# Mutating a minibinder against an archaeal HIT domain-containing protein

The target is a HIT domain-containing protein from Archaea.

Target sequence: MKIAFSSPSGPDACIFCKIVSRKEASHIIYEDEKHIAFLDAFPFSRGHTLVCPKQHGETIWDMNEAEIAELFKVASRVSRAVVASTGADGFRFVQNNGEAANQVVAHVHVHVIPVKMEDKGKFADRRRFSPEEMGEAAEAIRAEMPKR

Starting minibinder: MSERERQRAMLIYEYRSLTTHLEMFLSSYLSPEQKAEAEREVEEQQAIVVAEYEALGFESTEL

Every structure and binding effect described here comes from computation rather than measurement.

## Helix 1 and the target's loops

The first mutant changes T to N at position 20, H to Q at position 21 and E to K at position 23. In terms of predicted binding, it is a step backward from the starting design, which remains the parent sequence.

All three sit in the binder's first helix. T20 hydrogen bonds to the backbone of target N102, whereas N20 bonds to target N96. Q21 keeps the histidine's packing on target F44 and F123, lets go of R126 and bonds to the backbone of F42. K23 still touches target N102 but lacks the glutamate's hydrogen bond. Weaker anchoring at N102 may be the cost, though no single mutation can be blamed.

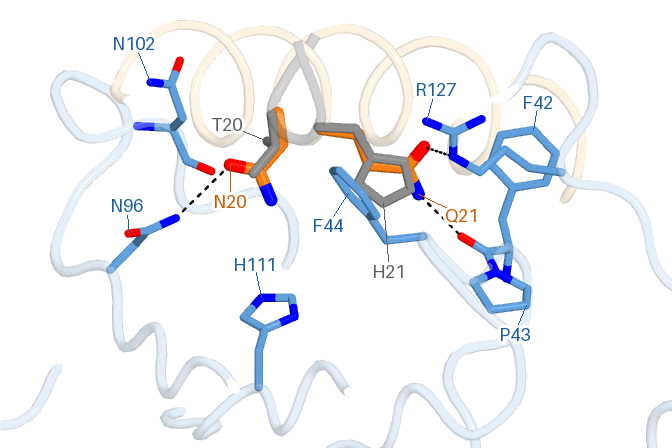
H to Q at position 21 and T to N at position 20 near target F42, F44, N96 and N102, with old side chains gray, new ones orange and target residues blue. Each close-up shows one of several predicted models, with close polar atoms joined by dashes; the description keeps to bonds found in a majority of the models.

Here's what E to Q at position 14 does to this binder: it leaves predicted affinity about the same, and the parent sequence stays. E14 lies against target F42 and forms a salt bridge with target R128. Glutamine keeps only the F42 contact, while binder S17, L18 and H21 settle onto that same ring. The salt bridge seems dispensable here, at least when a similarly shaped polar residue takes over.

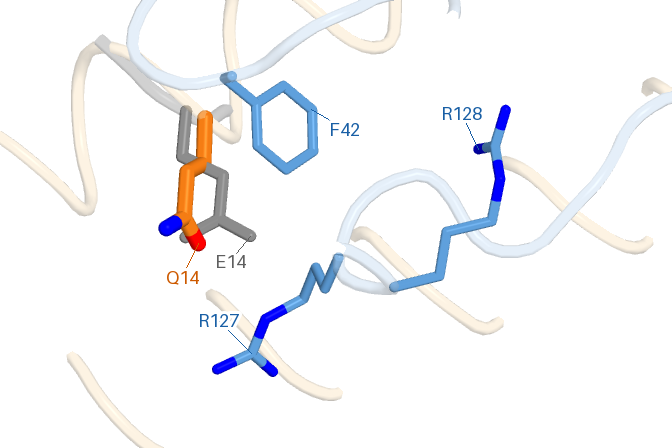
E to Q at position 14, with target F42, R127 and R128.

Next come R to Y at position 6, T to V at position 20 and L to I at position 22. Their predicted effect on binding is unfavorable, so they are dropped. Tyrosine rests against target E24 but cannot replace the arginine's salt bridge. Valine has threonine's shape without its hydroxyl, so the bond to the backbone of target N102 disappears. I22 sits more snugly on target F123 than leucine does, which may be too little to repay the lost polar interactions.

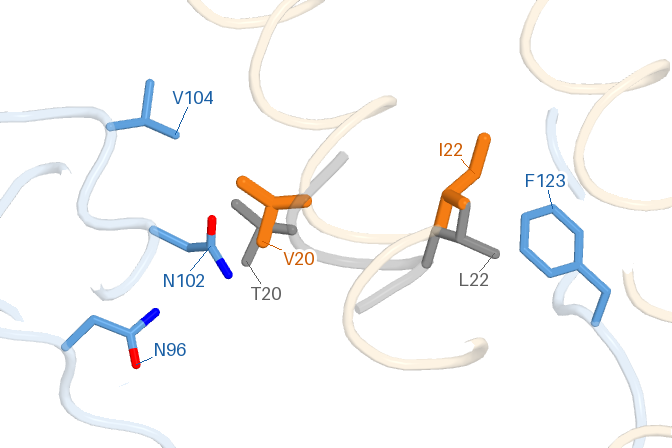
T to V at position 20 and L to I at position 22, with target N96, N102, V104 and F123.

## Along helix 2

With Q to F at position 34 and E to K at position 52, the mutant is predicted to bind less strongly than the parent sequence, and it is set aside. F34 still touches target G121 but cannot hydrogen bond to its backbone as glutamine does. At position 52, a salt bridge to target R128 gives way to a lysine with no stable contact. A positive charge plausibly suits this arginine-rich loop poorly, though either mutation could be responsible.

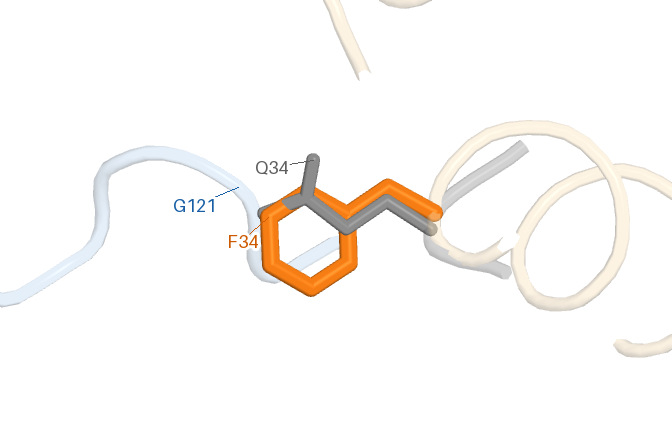
Q to F at position 34, with target G121.

For predicted binding, I to E at position 48 is an improvement, and this mutant becomes the parent sequence. Neither side chain makes a lasting contact with the target. Binder H21 gains a hydrogen bond to the backbone of target F42, but that also happens in the previous mutant, so the contacts don't explain the gain. Glutamate may simply suit a solvent-facing spot, or complement the target's arginines from a distance.

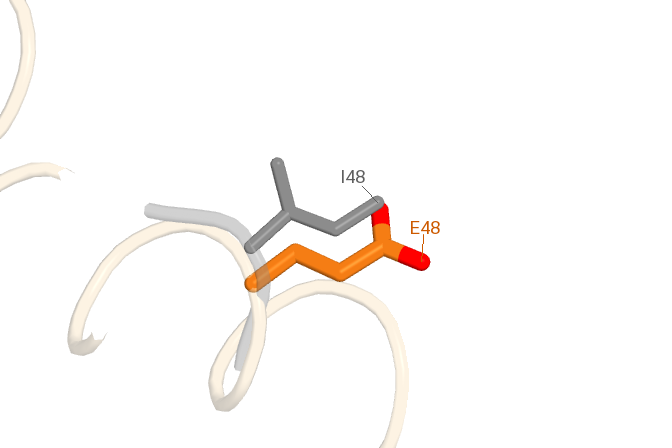
I to E at position 48, with no target residue near enough to be drawn.

## The middle of helix 1

Here's what S to A at position 17 and L to I at position 18 do together: they lower predicted affinity sharply, and neither is kept. S17 only grazes target F42 and V104, while A17 packs against F42. I18 retains the leucine's contact with F42 and adds target R126. Nothing in these contacts accounts for so large a drop. Losing the serine hydroxyl or placing a branch next to the helix backbone might matter.

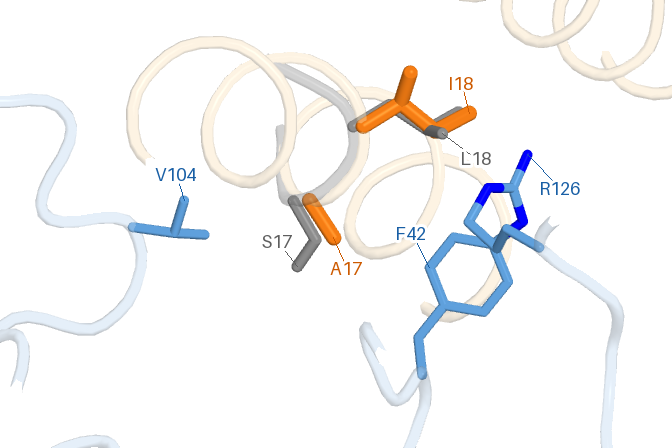
L to I at position 18 and S to A at position 17, with target F42, V104 and R126.

For T to R at position 20 with M to I at position 24, the computed effect on binding is favorable, and both join the parent sequence. Arginine gives up the threonine's bond to the backbone of target N102, but reaches far enough to form a salt bridge with target D40 and lie against H111. I24 preserves the methionine's packing on target F44 and V94, trading I113 for R92. The new charge pair is an appealing explanation, since neither asparagine nor valine at position 20 can make it, but the isoleucine may share the credit.

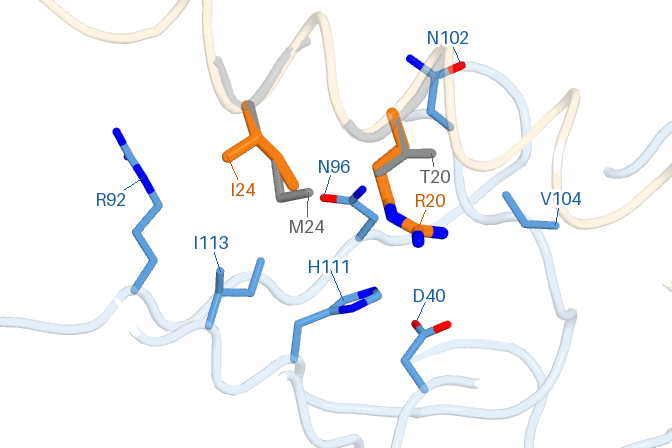
M to I at position 24 and T to R at position 20, with target D40, R92, N102, H111 and I113.

The mutant with L to V at position 18 is expected to bind less strongly than the parent sequence, so leucine stays. The shorter valine leaves target F42 and touches R127, and binder S17 and H21 lose their hold on F42 too. Both replacements tried at position 18 branch right beside the backbone. That suggests leucine's shape helps seat this helix, and that being hydrophobic is not enough.

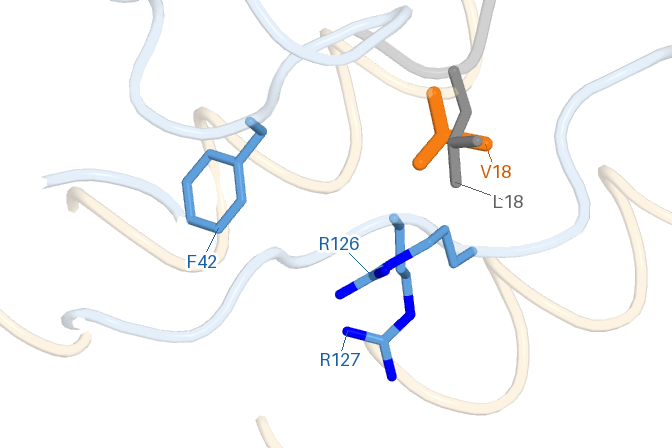
L to V at position 18, with target F42, R126 and R127.

## Around the target's F123 and R128

Changing M to N at position 1, L to M at position 22 and Q to E at position 45 is a large step backward in predicted binding, and the parent sequence stands. Position 1 loses a faint contact with target E24, and position 22 only brushes target F123 with either residue. The clearest difference is in helix 2, where Q45 hydrogen bonds to the backbone of target A124 and packs against R126. E45 has no amide to donate that bond and scarcely reaches R126. A nearby arginine evidently does not guarantee a salt bridge.

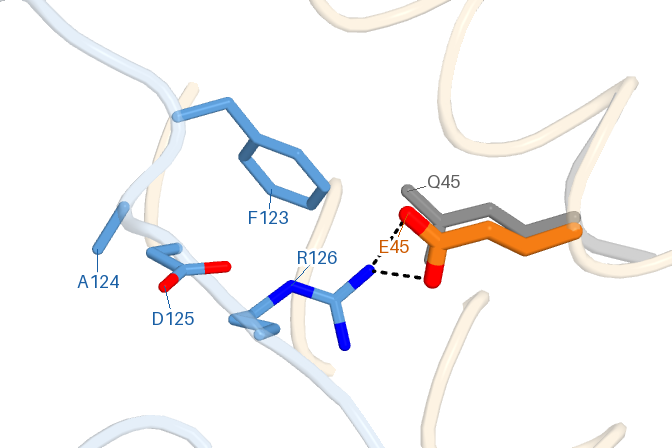
Q to E at position 45, with target F123, A124, D125 and R126.

Here's what E to W at position 14 and Q to M at position 45 do: they lower modelled affinity, and both are discarded. Tryptophan lies against target F42 and R128, without the salt bridge. Methionine packs on target F123 and R126, without the bond to the A124 backbone. Each swaps a polar interaction for nonpolar contact, and together the swaps appear to be a poor trade.

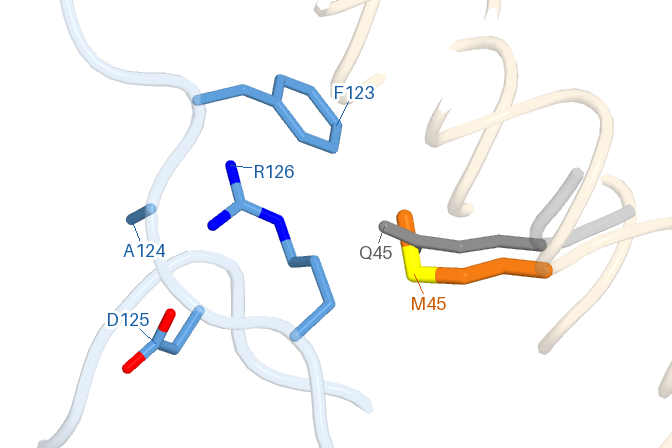
Q to M at position 45, with target F123, A124, D125 and R126.

The predicted effect of E to M at position 14 with H to F at position 21 is unfavorable, leaving the parent sequence as it is. M14 touches target F42 and R128 but cannot pair with the arginine's charge. F21 keeps the histidine's contacts with target F42, F44 and F123 and extends to P43, H48 and R127, while binder Q45 loses its bond to the target backbone. The ring may crowd this site, or the methionine may be the problem.

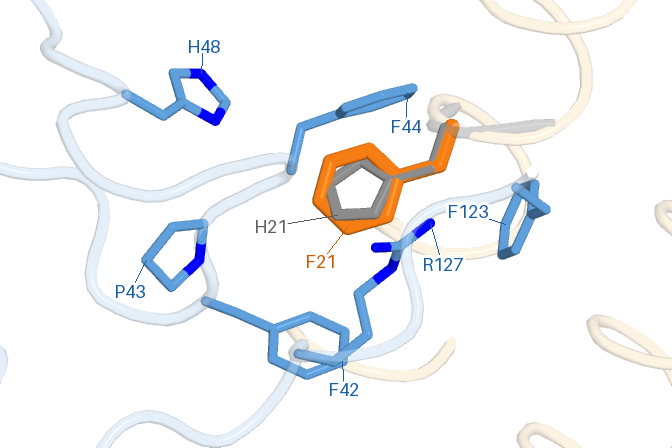
H to F at position 21, with target F42, P43, F44, H48, F123 and R127.

With M to G at position 1, L to G at position 22 and E to Q at position 23, the mutant is predicted to bind far less strongly than the parent sequence and goes no further. Beforehand, M1 and L22 only skim the target, and E23 hydrogen bonds to target N102. Afterward, the binder cannot be placed reliably, so there are no new contacts to compare. Glycine in mid-helix tends to destabilize a fold, making position 22 a reasonable suspect.

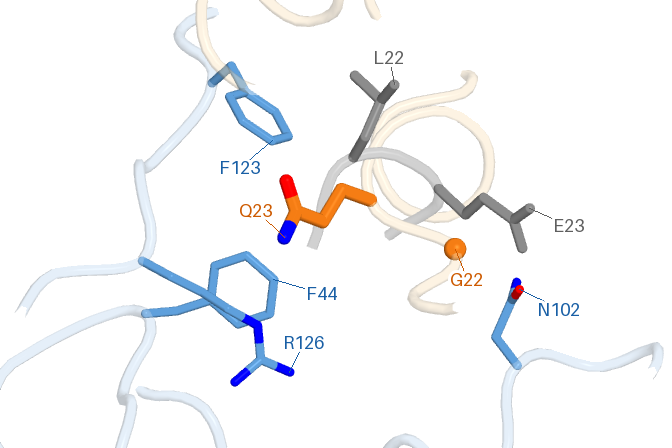
E to Q at position 23 and L to G at position 22, with target F44, N102, F123 and R126.

## The target's F42 loop and its neighbors

The next mutant changes R to K at position 16, H to N at position 21 and E to D at position 23. In terms of predicted binding it improves on the parent sequence, and all three mutations are carried forward.

K16 rests on target V104 as arginine does, and D23 preserves the hydrogen bond to target N102. N21 still packs on target F44 and F123, but trades the histidine's packing on F42 for hydrogen bonds to the backbone of F42 and P43. Binder R20 also bonds to the F42 backbone, while binder Y13 shifts from target D40 to I15. A compact amide seems well matched to this loop, although its contribution is not isolated.

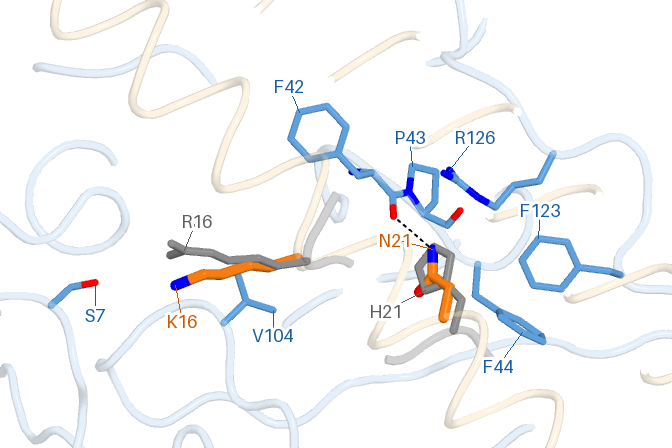
H to N at position 21 and R to K at position 16, with target F42, P43, F44, V104 and F123.

Here's what E to D at position 41 does: it lowers predicted affinity, so glutamate is retained. In helix 2, E41 lies against target F123, which the shorter aspartate hardly reaches. Binder Y13 and I24 also slip off target I15 and I113, respectively. With the charge unchanged, the likely issue is length, perhaps along with aspartate's weaker preference for helices.

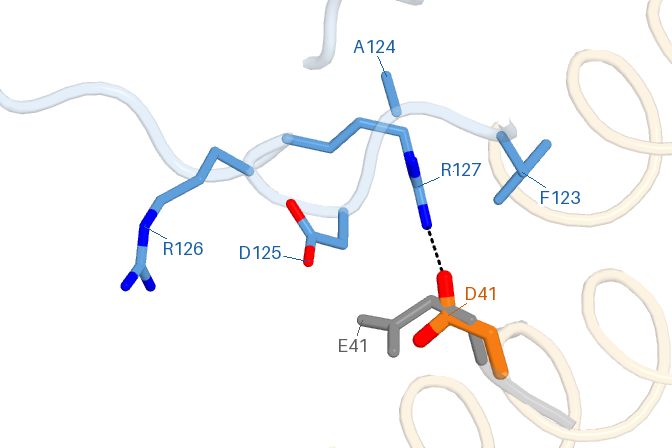
E to D at position 41, with target F123 and the neighboring A124 to R127.

For E to L at position 14, the computed effect on binding is strongly unfavorable, and the mutation is not kept. Leucine packs on target F42 and R128 as glutamate does, but the salt bridge goes, as does the bond from binder N21 to the F42 backbone. Glutamine also loses the salt bridge, in an earlier parent sequence, at no clear cost. Since the tryptophan and methionine mutants fare poorly too, this position probably needs polarity more than charge.

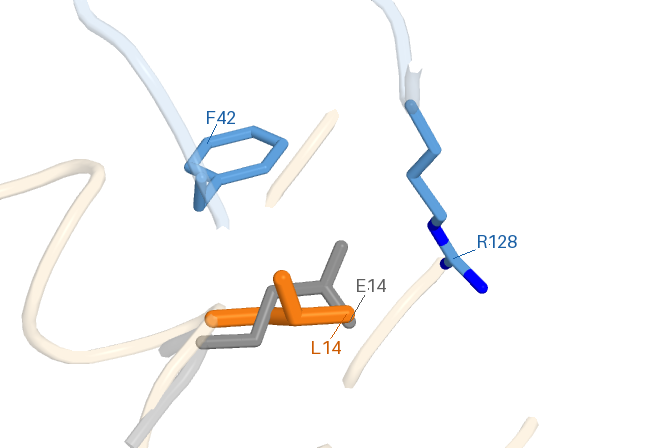
E to L at position 14, with target F42 and R128.

## The N-terminal half of helix 1

The mutant with A to M at position 9 is predicted to bind about as strongly as the parent sequence, which stays in place. Alanine has no regular partner on the target, and methionine merely brushes target S7. Extra length seems to buy little at this edge of the interface.

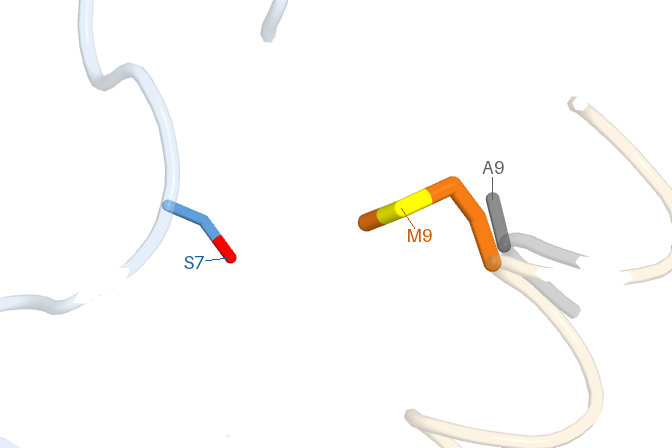
A to M at position 9, with target S7.

Changing I to V at position 12, Y to I at position 13 and S to M at position 28 is a step backward in modelled binding, and none is adopted. Position 12 stays clear of the target with either residue. I13 touches the same target residues as tyrosine, I15, F42, V104 and V105, but with a smaller surface. In the binder's connecting loop, M28 loses the serine's hydrogen bond to target R92 and only skims R92, K120 and G121. Either the missing ring or the missing bond could explain the decline.

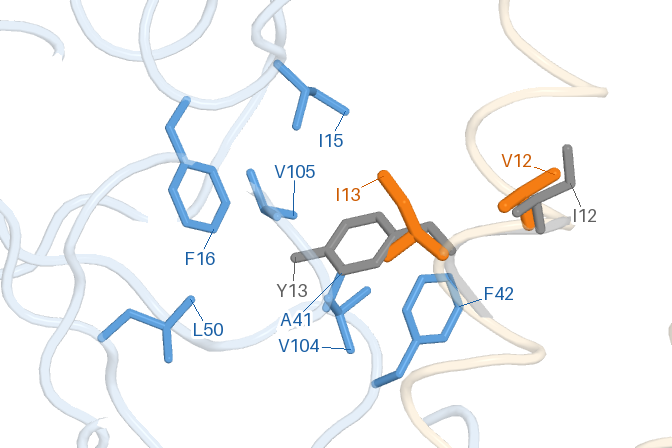
Y to I at position 13 and I to V at position 12, with target I15, F42, V104 and V105.

## The whole interface

The best design carries R to K at position 16, T to R at position 20, H to N at position 21, E to D at position 23, M to I at position 24 and I to E at position 48. It is predicted to bind far better than the starting design, with a confidently modelled interface.

Final sequence: MSERERQRAMLIYEYKSLTRNLDIFLSSYLSPEQKAEAEREVEEQQAEVVAEYEALGFESTEL

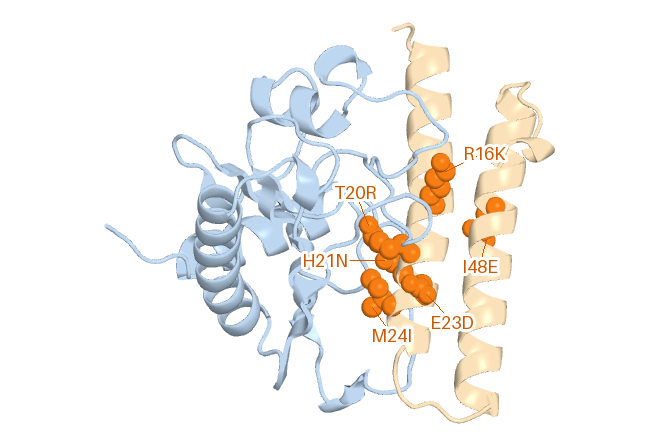
The final complex, with the target pale blue, the binder pale orange and the side chains that differ from the start as orange spheres.

The predictions favor a binder that covers the target's exposed hydrophobic side chains. Binder M10 and Y13 cover target I15 and F42, while I24 and F25 meet target F44. From helix 2, A38, E41 and V42 lie against target F123, with glutamate preferred to aspartate at position 41. Leucine is preferred at position 18.

Around this packing, they favor well-placed polar groups: a long cation at position 20 for target D40, a small amide at 21 for the F42 and P43 backbone, and an acid at 23 for N102. Glutamine at 45 bonds to the target backbone, serine at 28 to R92, and the charges of binder R6 and E52 pair with target E24 and R128. These preferences come mostly from combined mutations, so they are tentative. Single mutations support glutamate at 48 and a polar residue, glutamate or glutamine, at 14.

The predictions argue against hydrophobic residues at position 14, side chains that branch beside the backbone at 18, and probably glycine within helix 1. Trading a hydrogen bond or salt bridge for nonpolar contact alone is generally not expected to pay off on this target.